# Fitting a nanobody to a hydrophobic sheet

The target, a pyridoxamine 5'-phosphate oxidase N-terminal domain-containing protein from Actinomycetota, offers a site built mostly from beta strands rich in valine and isoleucine. These side chains cannot form hydrogen bonds, while the backbone groups, glycine loop and helical arginine around them give up contact with water when covered. A binder, here a 116-residue nanobody, has to accommodate both kinds of chemistry.

Target sequence: MWIIVDGGQVVFNTGRDTPKGRALARDSRVVICVDDPHPPYSFVQVQGVASLTDDSPELLDIATRIARRYMGAERAEEFGRRNAVPGELVVRVRPTKVIAGFDISG

Starting nanobody: EVQLVESGGGLVQAGGSLRLSCAASGSIGSIWIMGWYRQAPGKQRVVVASILSDGTALYSNSVKGRFTISRDNAKNTVYLQMNSLKPEDTAVYYCWLLTVYFRAYWGQGTQVTVSS

The two are predicted to dock like this:
């Protein structure tokens, strides 16, 4: 899943009519897990509350910023426009608990 | 190279106060979350408090109302004001931070001992 950090929030987009989009509409509680596959194999779990917005200018801005992180500056606008389609929502997760650690054996 | 330097630990009587500090230096990039974990003898390391780049503070239930976390973004420094200390707060306290790219860094730890 492609994500960015914006201020204090984790931000991504998802389709309204996907399993994830429908689940978030029913229950705003979210857990985001990120692992570092390199030693010392750190992990981060962010628990939070999602808010969903259906706003075309914000969607284009967020999708472009996400694309910049994963595809680079040259492809950001192309992929931003490709991904900022009708039916996509911006999801903002406000953290309520953050757990971080690493494998001490490794 | 990233370094986290902790200070402020020590021995204090129950009911007393301590202030921990942790300064981060090096090629860190943008820091999203700074915080404190603690590890009591024979126990696992657990979260104490975290503070996000927008100033939002998160506390474990065991310290809520007694501890206050704050940060100075210009100095990449996090603070933990610990009031109304109890013997149960005795632990090694670890500073940590998380970048916007989800890279985590940990300090060496500082001992806090609360005598009854």
């Amino acid at each position: 899943m492609w994500i960015i950090v914006d201020g204090g929030q984790v931000v991504f987009n998802t389709g309204r009519d996907t399993p994830k989009g429908r689940a978030l509409a029913r229950d705003s509680r979210v857990v985001i897990c990120v692992d570092d596959p390199h030693p010392p194999y750190s992990f981060v779990q962010v628990q939070g509350v999602a808010s969903l917005t259906d706003d075309s200018p914000e969607l284009l801005d967020i999708a472009t910023r996400i694309a910049r992180r994963y595809m680079g500056a040259e492809r950001a606008e192309e992929f931003g426009r490709r991904n900022a389609v009708p039916g996509e929502l911006v999801v903002r997760v406000r953290p309520t608990k953050v757990i971080a650690g690493f494998d001490i054996s490794g | 190279e990233v370094q986290l330097v902790e200070s402020g630990g020590g021995l204090v009587q129950a009911g007393g106060s301590l202030r921990l500090s942790c300064a981060a230096s090096g090629s860190i990039g943008s820091i999203w979350i700074m915080g404190w974990y603690r590890q009591a003898p024979g126990k696992q390391r657990v979260v104490v408090a975290s503070i996000l780049s927008d100033g939002t503070a998160l506390y474990s239930n065991s310290v809520k109302g007694r501890f206050t976390i704050s940060r100075d973004n210009a100095k990449n420094t996090v603070y933990l004001q610990m009031n109304s200390l109890k013997p149960e707060d005795t632990a090694v306290y670890y500073c940590w931070l998380l970048t916007v790219y989800f890279r985590a860094y940990w300090g060496q730890g500082t001992q806090v001992t609360v005598s009854s």

All structures and outcomes here are computed predictions, and none has been measured. Numbering runs sequentially along each chain, without an antibody scheme.

At the start, the binder's CDR1 places W32 against target V5, V10 and V46. CDR2 meets the target's G7–G8 loop, P95 and T96. CDR3 crosses the sheet toward target R69, and framework residues lie along target A100 to F102.

## L58V and F102Y

Binder L58, in CDR2, rests on target T96, while binder F102, in CDR3, covers target I3, V5 and V34. With valine and tyrosine in their places, the complex is predicted to form less readily, so the starting sequence remains the working design.

V58 touches target T96 and K97. Y102 trades target V5 for R69, and hydrogen bonds shift elsewhere. A hydroxyl may be unwelcome on this nonpolar patch, but either change could be responsible.

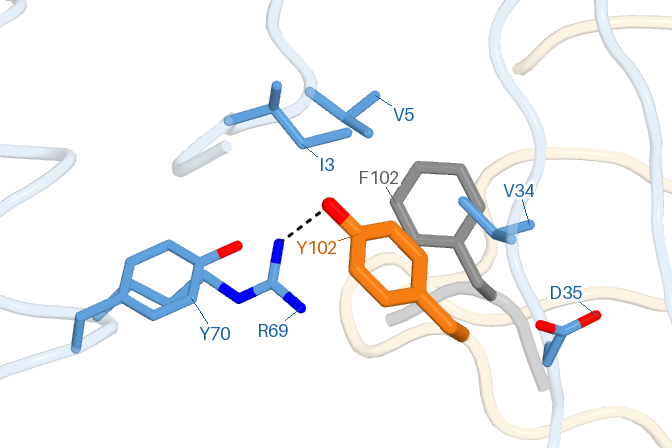
F102Y is shown with the old side chain in gray, the new one in orange, and target residues including I3, V5, V34 and R69 in blue. In every panel, a dashed line is a polar contact in that particular model; some don't hold up in repeat predictions, and the text doesn't count them.

## Y101W and F102L

In CDR3, Y101 leans on target R69, beside the binder F102 that covers target I3, V5 and V34. The Y101W and F102L variant is expected to gain affinity, and it becomes the working design.

W101 reaches both R69 and Y70 of the target helix, while L102 retains target I3 and V34. Binder W32 adds contact with target P95 and a hydrogen bond to the G8 backbone, although binder Y37 and S53 lose hydrogen bonds. The broader indole plausibly covers the helix better, but its contribution is not isolated.

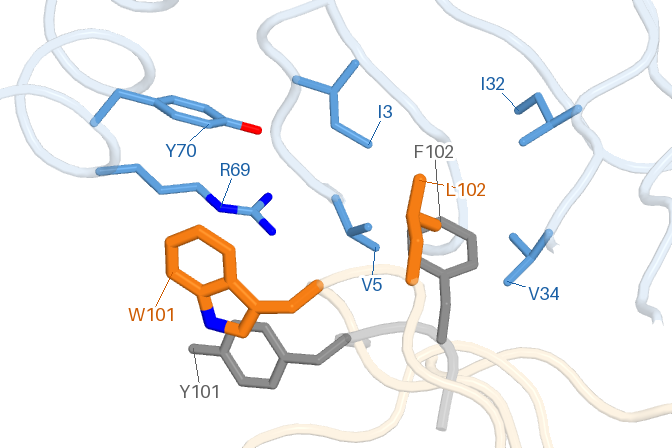
Y101W and F102L appear with target I3, V5, V34, R69 and Y70.

## W101E

Glutamate replaces the binder tryptophan lying against target R69 and Y70. Predicted binding goes down, and W101 stays.

E101 forms a salt bridge with target R69 but gives up Y70, and CDR1 loses contact with target P95 and V46. Pairing the arginine's charge apparently does not repay the loss of a broad ring against the helix.

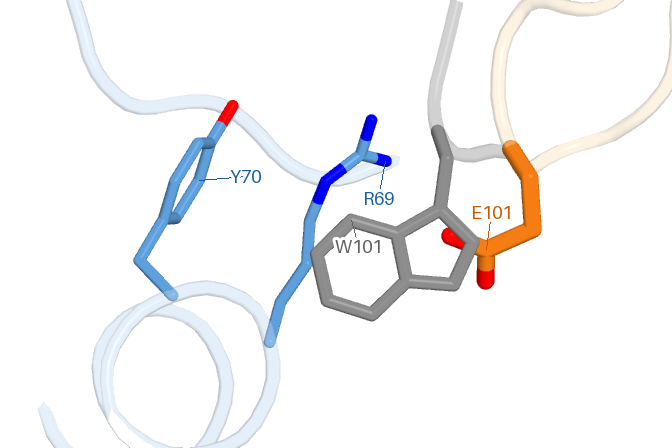
W101E is shown beside target R69 and Y70.

## W32L and L102V

Binder W32 touches target V5, G8, V10, V46 and P95 and hydrogen-bonds to the G8 backbone. Binder L102 meets target I3 and V34. When they shrink to leucine and valine respectively, the modelled complex forms far less readily, and neither change is kept.

The variant cannot be placed reliably on the target, so its contacts are unknown. Removing nonpolar bulk from both loops may leave too little to seat the nanobody.

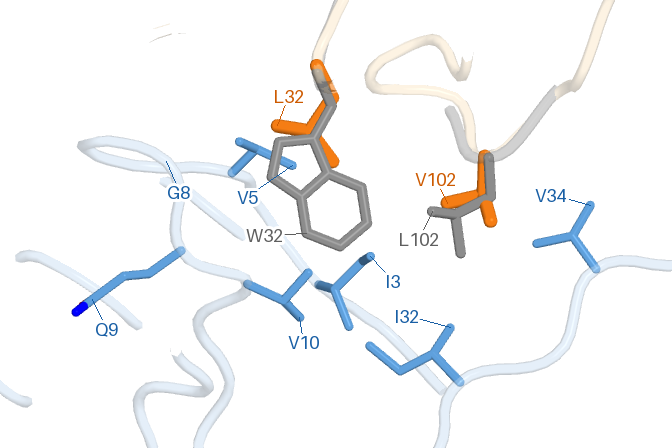
W32L and L102V are laid onto the earlier design's pose, with target I3, V5, G8, V10 and V34.

## W32F and W101E

Phenylalanine replaces binder W32, which spans the target's valines, G8 and P95, and glutamate replaces binder W101 at target R69 and Y70. This variant is predicted to lose affinity and is set aside.

F32 keeps target V5, G8 and V10 but misses V46 and P95, and it has no ring NH to donate to G8. E101 makes a backbone hydrogen bond with target R69 and leaves Y70. Both positions cover less of the target, which probably matters, though the cost of W32F alone is unknown.

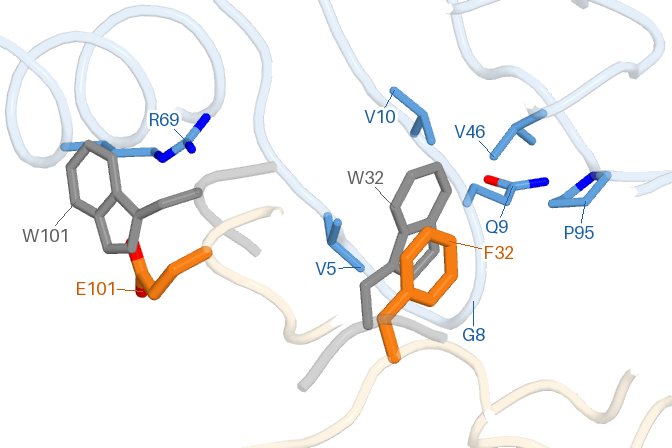
W32F and W101E appear with target V5, G8, V10, V46, R69 and P95.

## L52V

Binder L52, in CDR2, contacts target P95 and is shortened to valine. Computed binding goes up, and V52 joins the working design.

The valine touches target G8 as well as P95. In the framework, binder V47 gains target V98, while W106 loses target F102. A compact, branched side chain may fit more closely against the glycine loop, where the target has no side chains to hold it off.

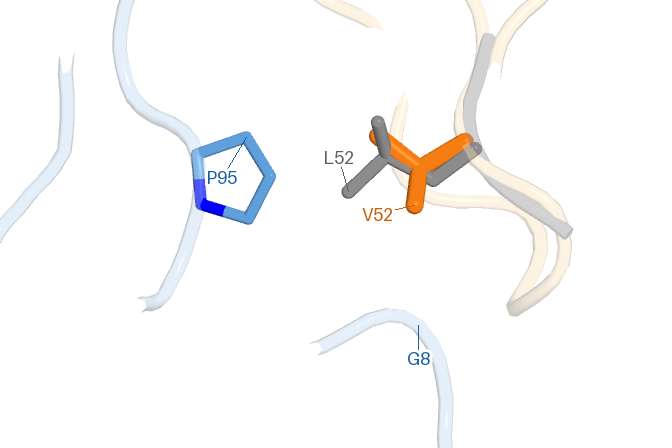
L52V is shown with target G8 and P95.

## I33T

Binder I33, in CDR1, sits against target V46. Upon its change to threonine, the complex is predicted to form far less readily, so isoleucine is retained.

T33 contacts target V98 instead, and the neighbouring W32 leaves target G8, moving its hydrogen bond to the G7 backbone. Threonine keeps the branching but is smaller and polar, so it likely suits the valine surface poorly and unsettles the tryptophan.

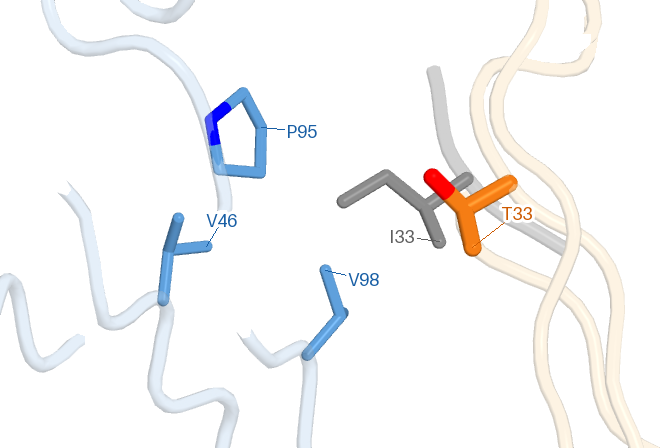
I33T appears among target V46, P95 and V98.

## L98E and L102Y

In CDR3, L98 rests on target V34, and L102 now only grazes target I3, I32 and V34. The L98E and L102Y variant is expected to lose a great deal of affinity and is not carried forward.

No dependable arrangement of the complex emerges. Burying a carboxylate among valines would be costly, and tyrosine may fit poorly nearby, but these are chemical inferences without contacts to support them.

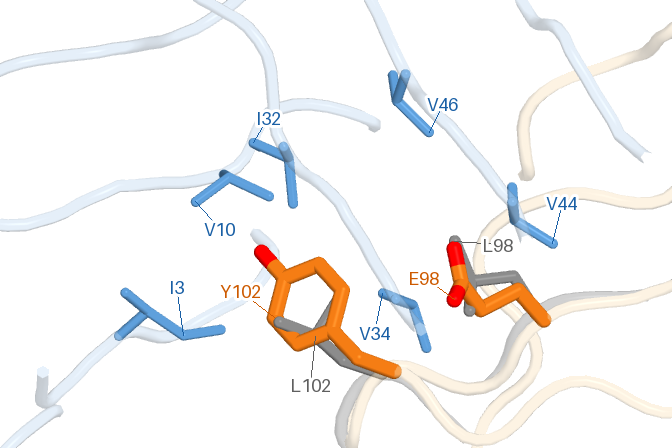
L98E and L102Y are overlaid on the earlier design's pose, with target I3, I32, V34, V44 and V46.

## W32L

Leucine now replaces binder W32 as the only change, removing the ring that spans target V5, G8, V10, V46 and P95. Predicted binding drops sharply, and the tryptophan stays.

L32 reaches only target V5 and G8, without the backbone hydrogen bond. Hydrophobic character alone seems insufficient here, since the indole also supplies breadth and a hydrogen-bond donor.

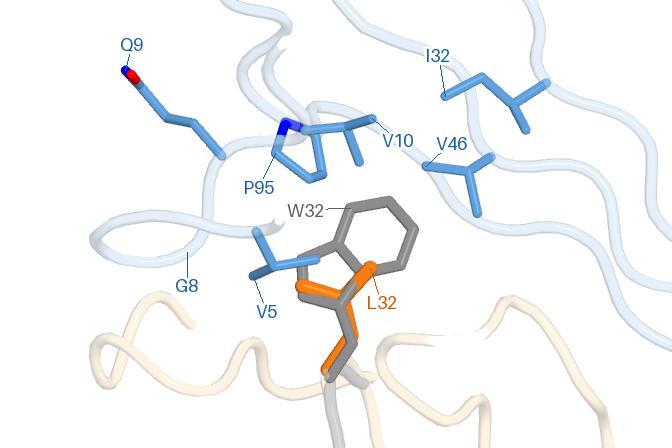
W32L is shown with target V5, G8, V10, V46 and P95.

## L58S

Binder L58 lies against target T96. With serine in its place, the modelled complex forms much less readily, and the working design keeps leucine.

S58 scarcely reaches target T96, binder D54 loses target G7, and binder V47 loses target V98. The leucine probably braces CDR2 against this strand in a way that a small polar residue cannot.

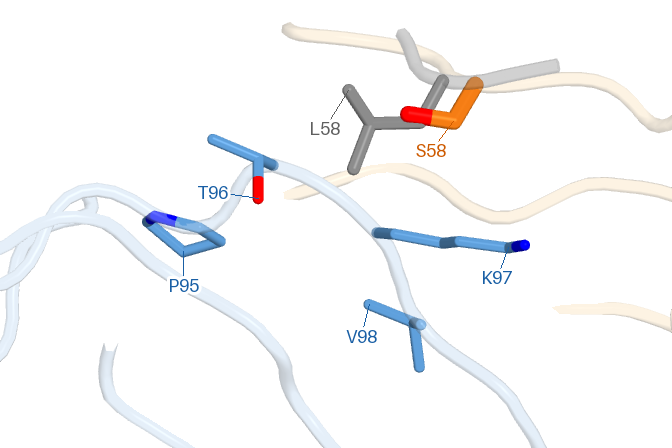
L58S appears alongside target P95, T96, K97 and V98.

## S50N and L102R

Binder S50, in CDR2, contacts target V98, while binder L102 skims target I3, I32 and V34. The variant carrying asparagine and arginine at these positions is predicted to lose affinity by a large margin and is dropped.

N50 still meets target V98, and R102 lies against target V34. Binder Y37 gains hydrogen bonds to the backbone of target V98 and A100, but binder V47 loses contact with that stretch. The lost packing and a charge on the nonpolar patch may both contribute.

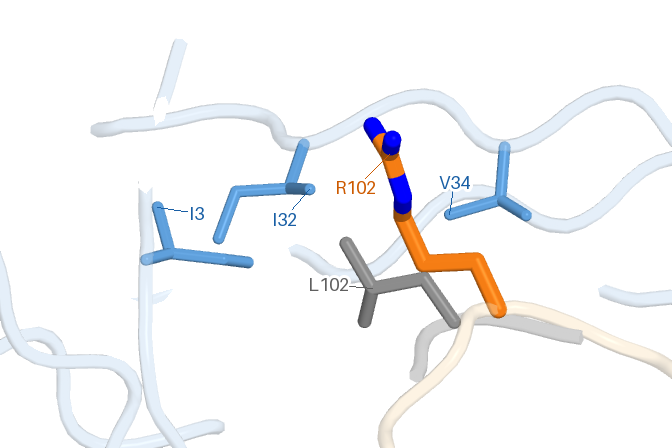
L102R is shown near target I3, I32 and V34.

## L102G

Glycine removes the binder side chain that lightly touches target I3, I32 and V34. Computed binding goes down, so L102 remains.

G102 keeps only a faint contact with target V34, and packing rearranges around target F43 and V44. Even loose nonpolar cover appears useful, and glycine may also make CDR3 more flexible.

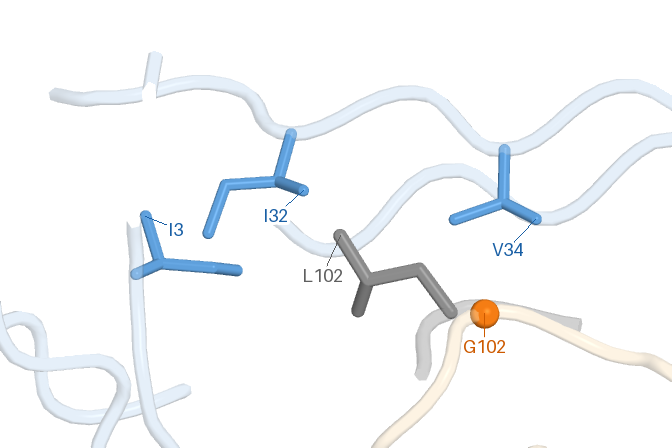
L102G appears with target I3, I32 and V34.

## S50N and L102Q

Asparagine again replaces binder S50 at target V98, this time with glutamine replacing binder L102 near target I3, I32 and V34. The complex is predicted to form less readily, and neither change is adopted.

N50 keeps target V98, Q102 touches target V34, and the framework again trades V47 packing for Y37 hydrogen bonds. That recurring trade probably follows from S50N. The loss is milder than with arginine, suggesting that position 102 tolerates a neutral amide better than a long, charged side chain.

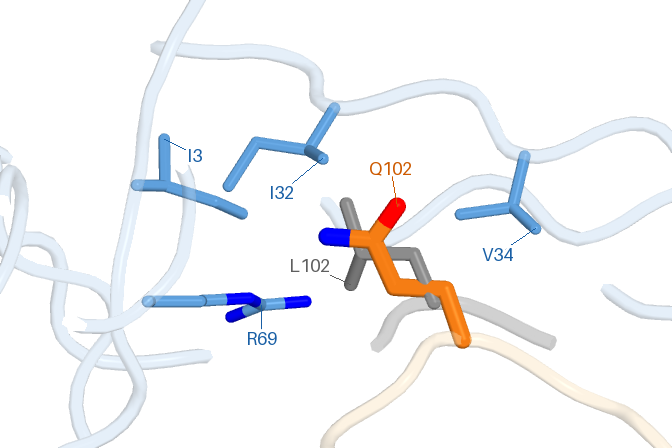
L102Q is shown with target I3, I32, V34 and R69.

## D54L and L58P

In CDR2, D54 sits against target G7 and G8, and L58 against target T96. The D54L and L58P variant is expected to have far lower affinity, leaving the working design unchanged.

L54 retains only target G7, and P58 hardly meets target T96. The weakened contact resembles that of L58S, and proline could also distort the binder's backbone. Losing the aspartate may add its own cost.

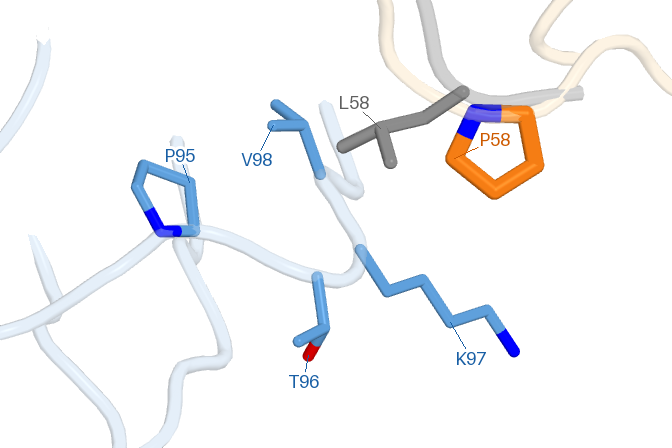
L58P appears beside target P95, T96, K97 and V98.

## W101N

Asparagine replaces binder W101, which covers target R69 and Y70. Predicted binding falls, and tryptophan is kept.

N101 hydrogen-bonds to target R69 but does not reach Y70. As with glutamate, a polar link to the arginine seems worth less than aromatic contact across both helix residues.

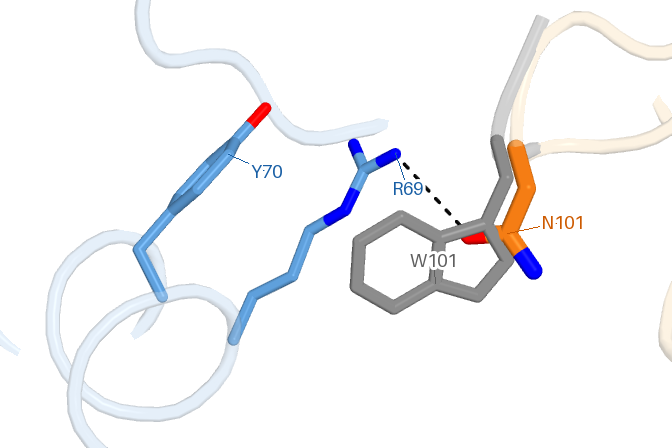
W101N is shown next to target R69 and Y70.

## L102I

Binder L102, in light contact with target I3, I32 and V34, becomes its isomer isoleucine. The modelled complex forms about as readily, and the working design keeps leucine.

I102 settles against target I3, while binder V47 loses target V98. With size and hydrophobicity preserved, the position of the branch appears to matter little.

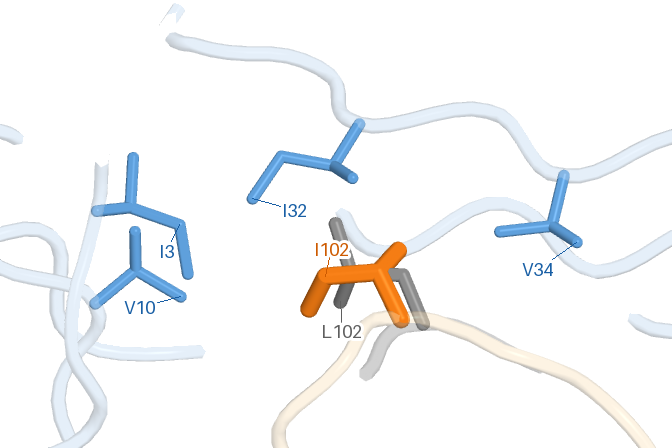
L102I appears with target I3, V10, I32 and V34.

## V100K and A104L

In CDR3, V100 touches target V5 and makes a backbone hydrogen bond with target R69, while A104 only brushes target V34 and V44. The V100K and A104L variant is predicted to gain affinity, and both changes enter the working design.

K100 preserves the valine's contacts, presumably using its methylene chain against target V5. L104 engages target F43 and V44, which binder W106 gives up. Binder Y37 gains contact with target A100 and a hydrogen bond to the target F102 backbone, and binder Y94 also reaches that phenylalanine. Better filling by leucine is a plausible explanation, although neither change is tested alone.

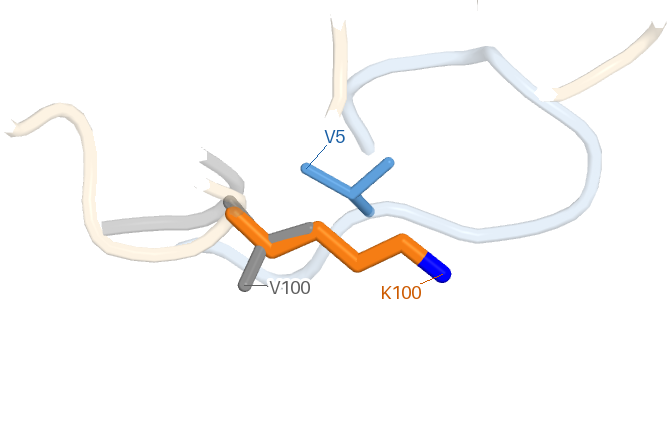
V100K is shown beside target V5.

## D54H and L102V

Histidine replaces binder D54 at target G7 and G8, and valine replaces binder L102, which now rests on target I3. Computed binding goes down steeply, and both changes are discarded.

H54 keeps only target G7, and V102 meets target V34 instead of I3. Binder Y37 and Y94 both lose hold of target F102. A bulkier residue at the glycine loop or a shorter one in CDR3 could shift the whole nanobody, but the contacts do not say which.

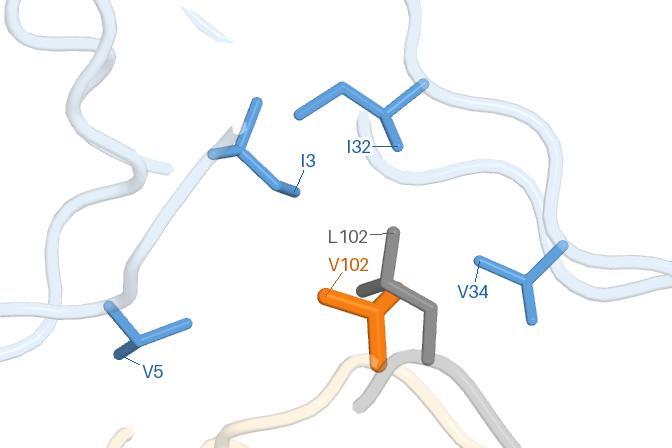
L102V appears with target I3, V5, I32 and V34.

## The design with L52V, V100K, Y101W, F102L and A104L

The best design overall carries these five changes. It is predicted to bind far better than the starting nanobody, and its interface is modelled with confidence.

Final sequence: EVQLVESGGGLVQAGGSLRLSCAASGSIGSIWIMGWYRQAPGKQRVVVASIVSDGTALYSNSVKGRFTISRDNAKNTVYLQMNSLKPEDTAVYYCWLLTKWLRLYWGQGTQVTVSS

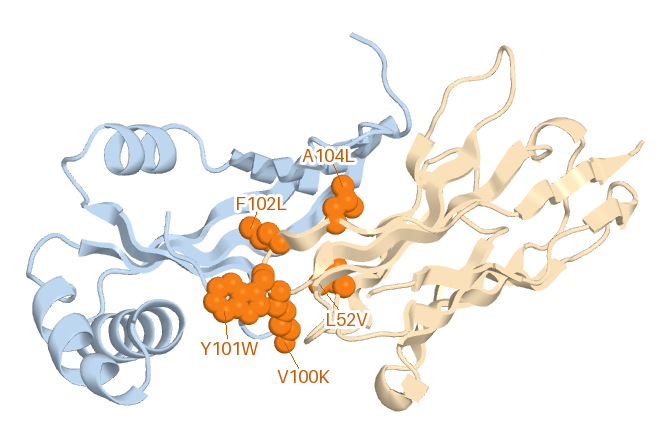
The whole final complex shows the target in pale blue and the binder in pale orange, with side chains that differ from the start as orange spheres.

## What this target wants from a binder

The predictions favor broad nonpolar coverage of the sheet, with hydrogen bonds mainly to the target's backbone. Single changes give the clearest guidance. Binder position 32 wants tryptophan, spanning target V5, V10, V46 and P95 while bonding to G8. Isoleucine at 33 against target V46 and leucine at 58 along target P95 to K97 are strongly preferred to small polar residues. Valine suits position 52 beside the glycine loop, and tryptophan suits 101 across target R69 and Y70.

Binder position 102 favors a medium aliphatic side chain, either leucine or isoleucine. K100 and L104 are favored as a pair, with the leucine covering target F43 and V44. Binder W96 and L98 cover more of the sheet, and framework Y37, V47, Y94 and W106 line target V98 to F102. S50, D54 and L98 are reasonable to retain in the binder, though their replacements appear only alongside other changes.

The predictions argue against shrinking binder W32, putting small polar residues at 33 or 58, and placing glycine or charge over the target's I3 and V34 patch. They also disfavor giving up aromatic contact with the target helix for a salt bridge or hydrogen bond to R69.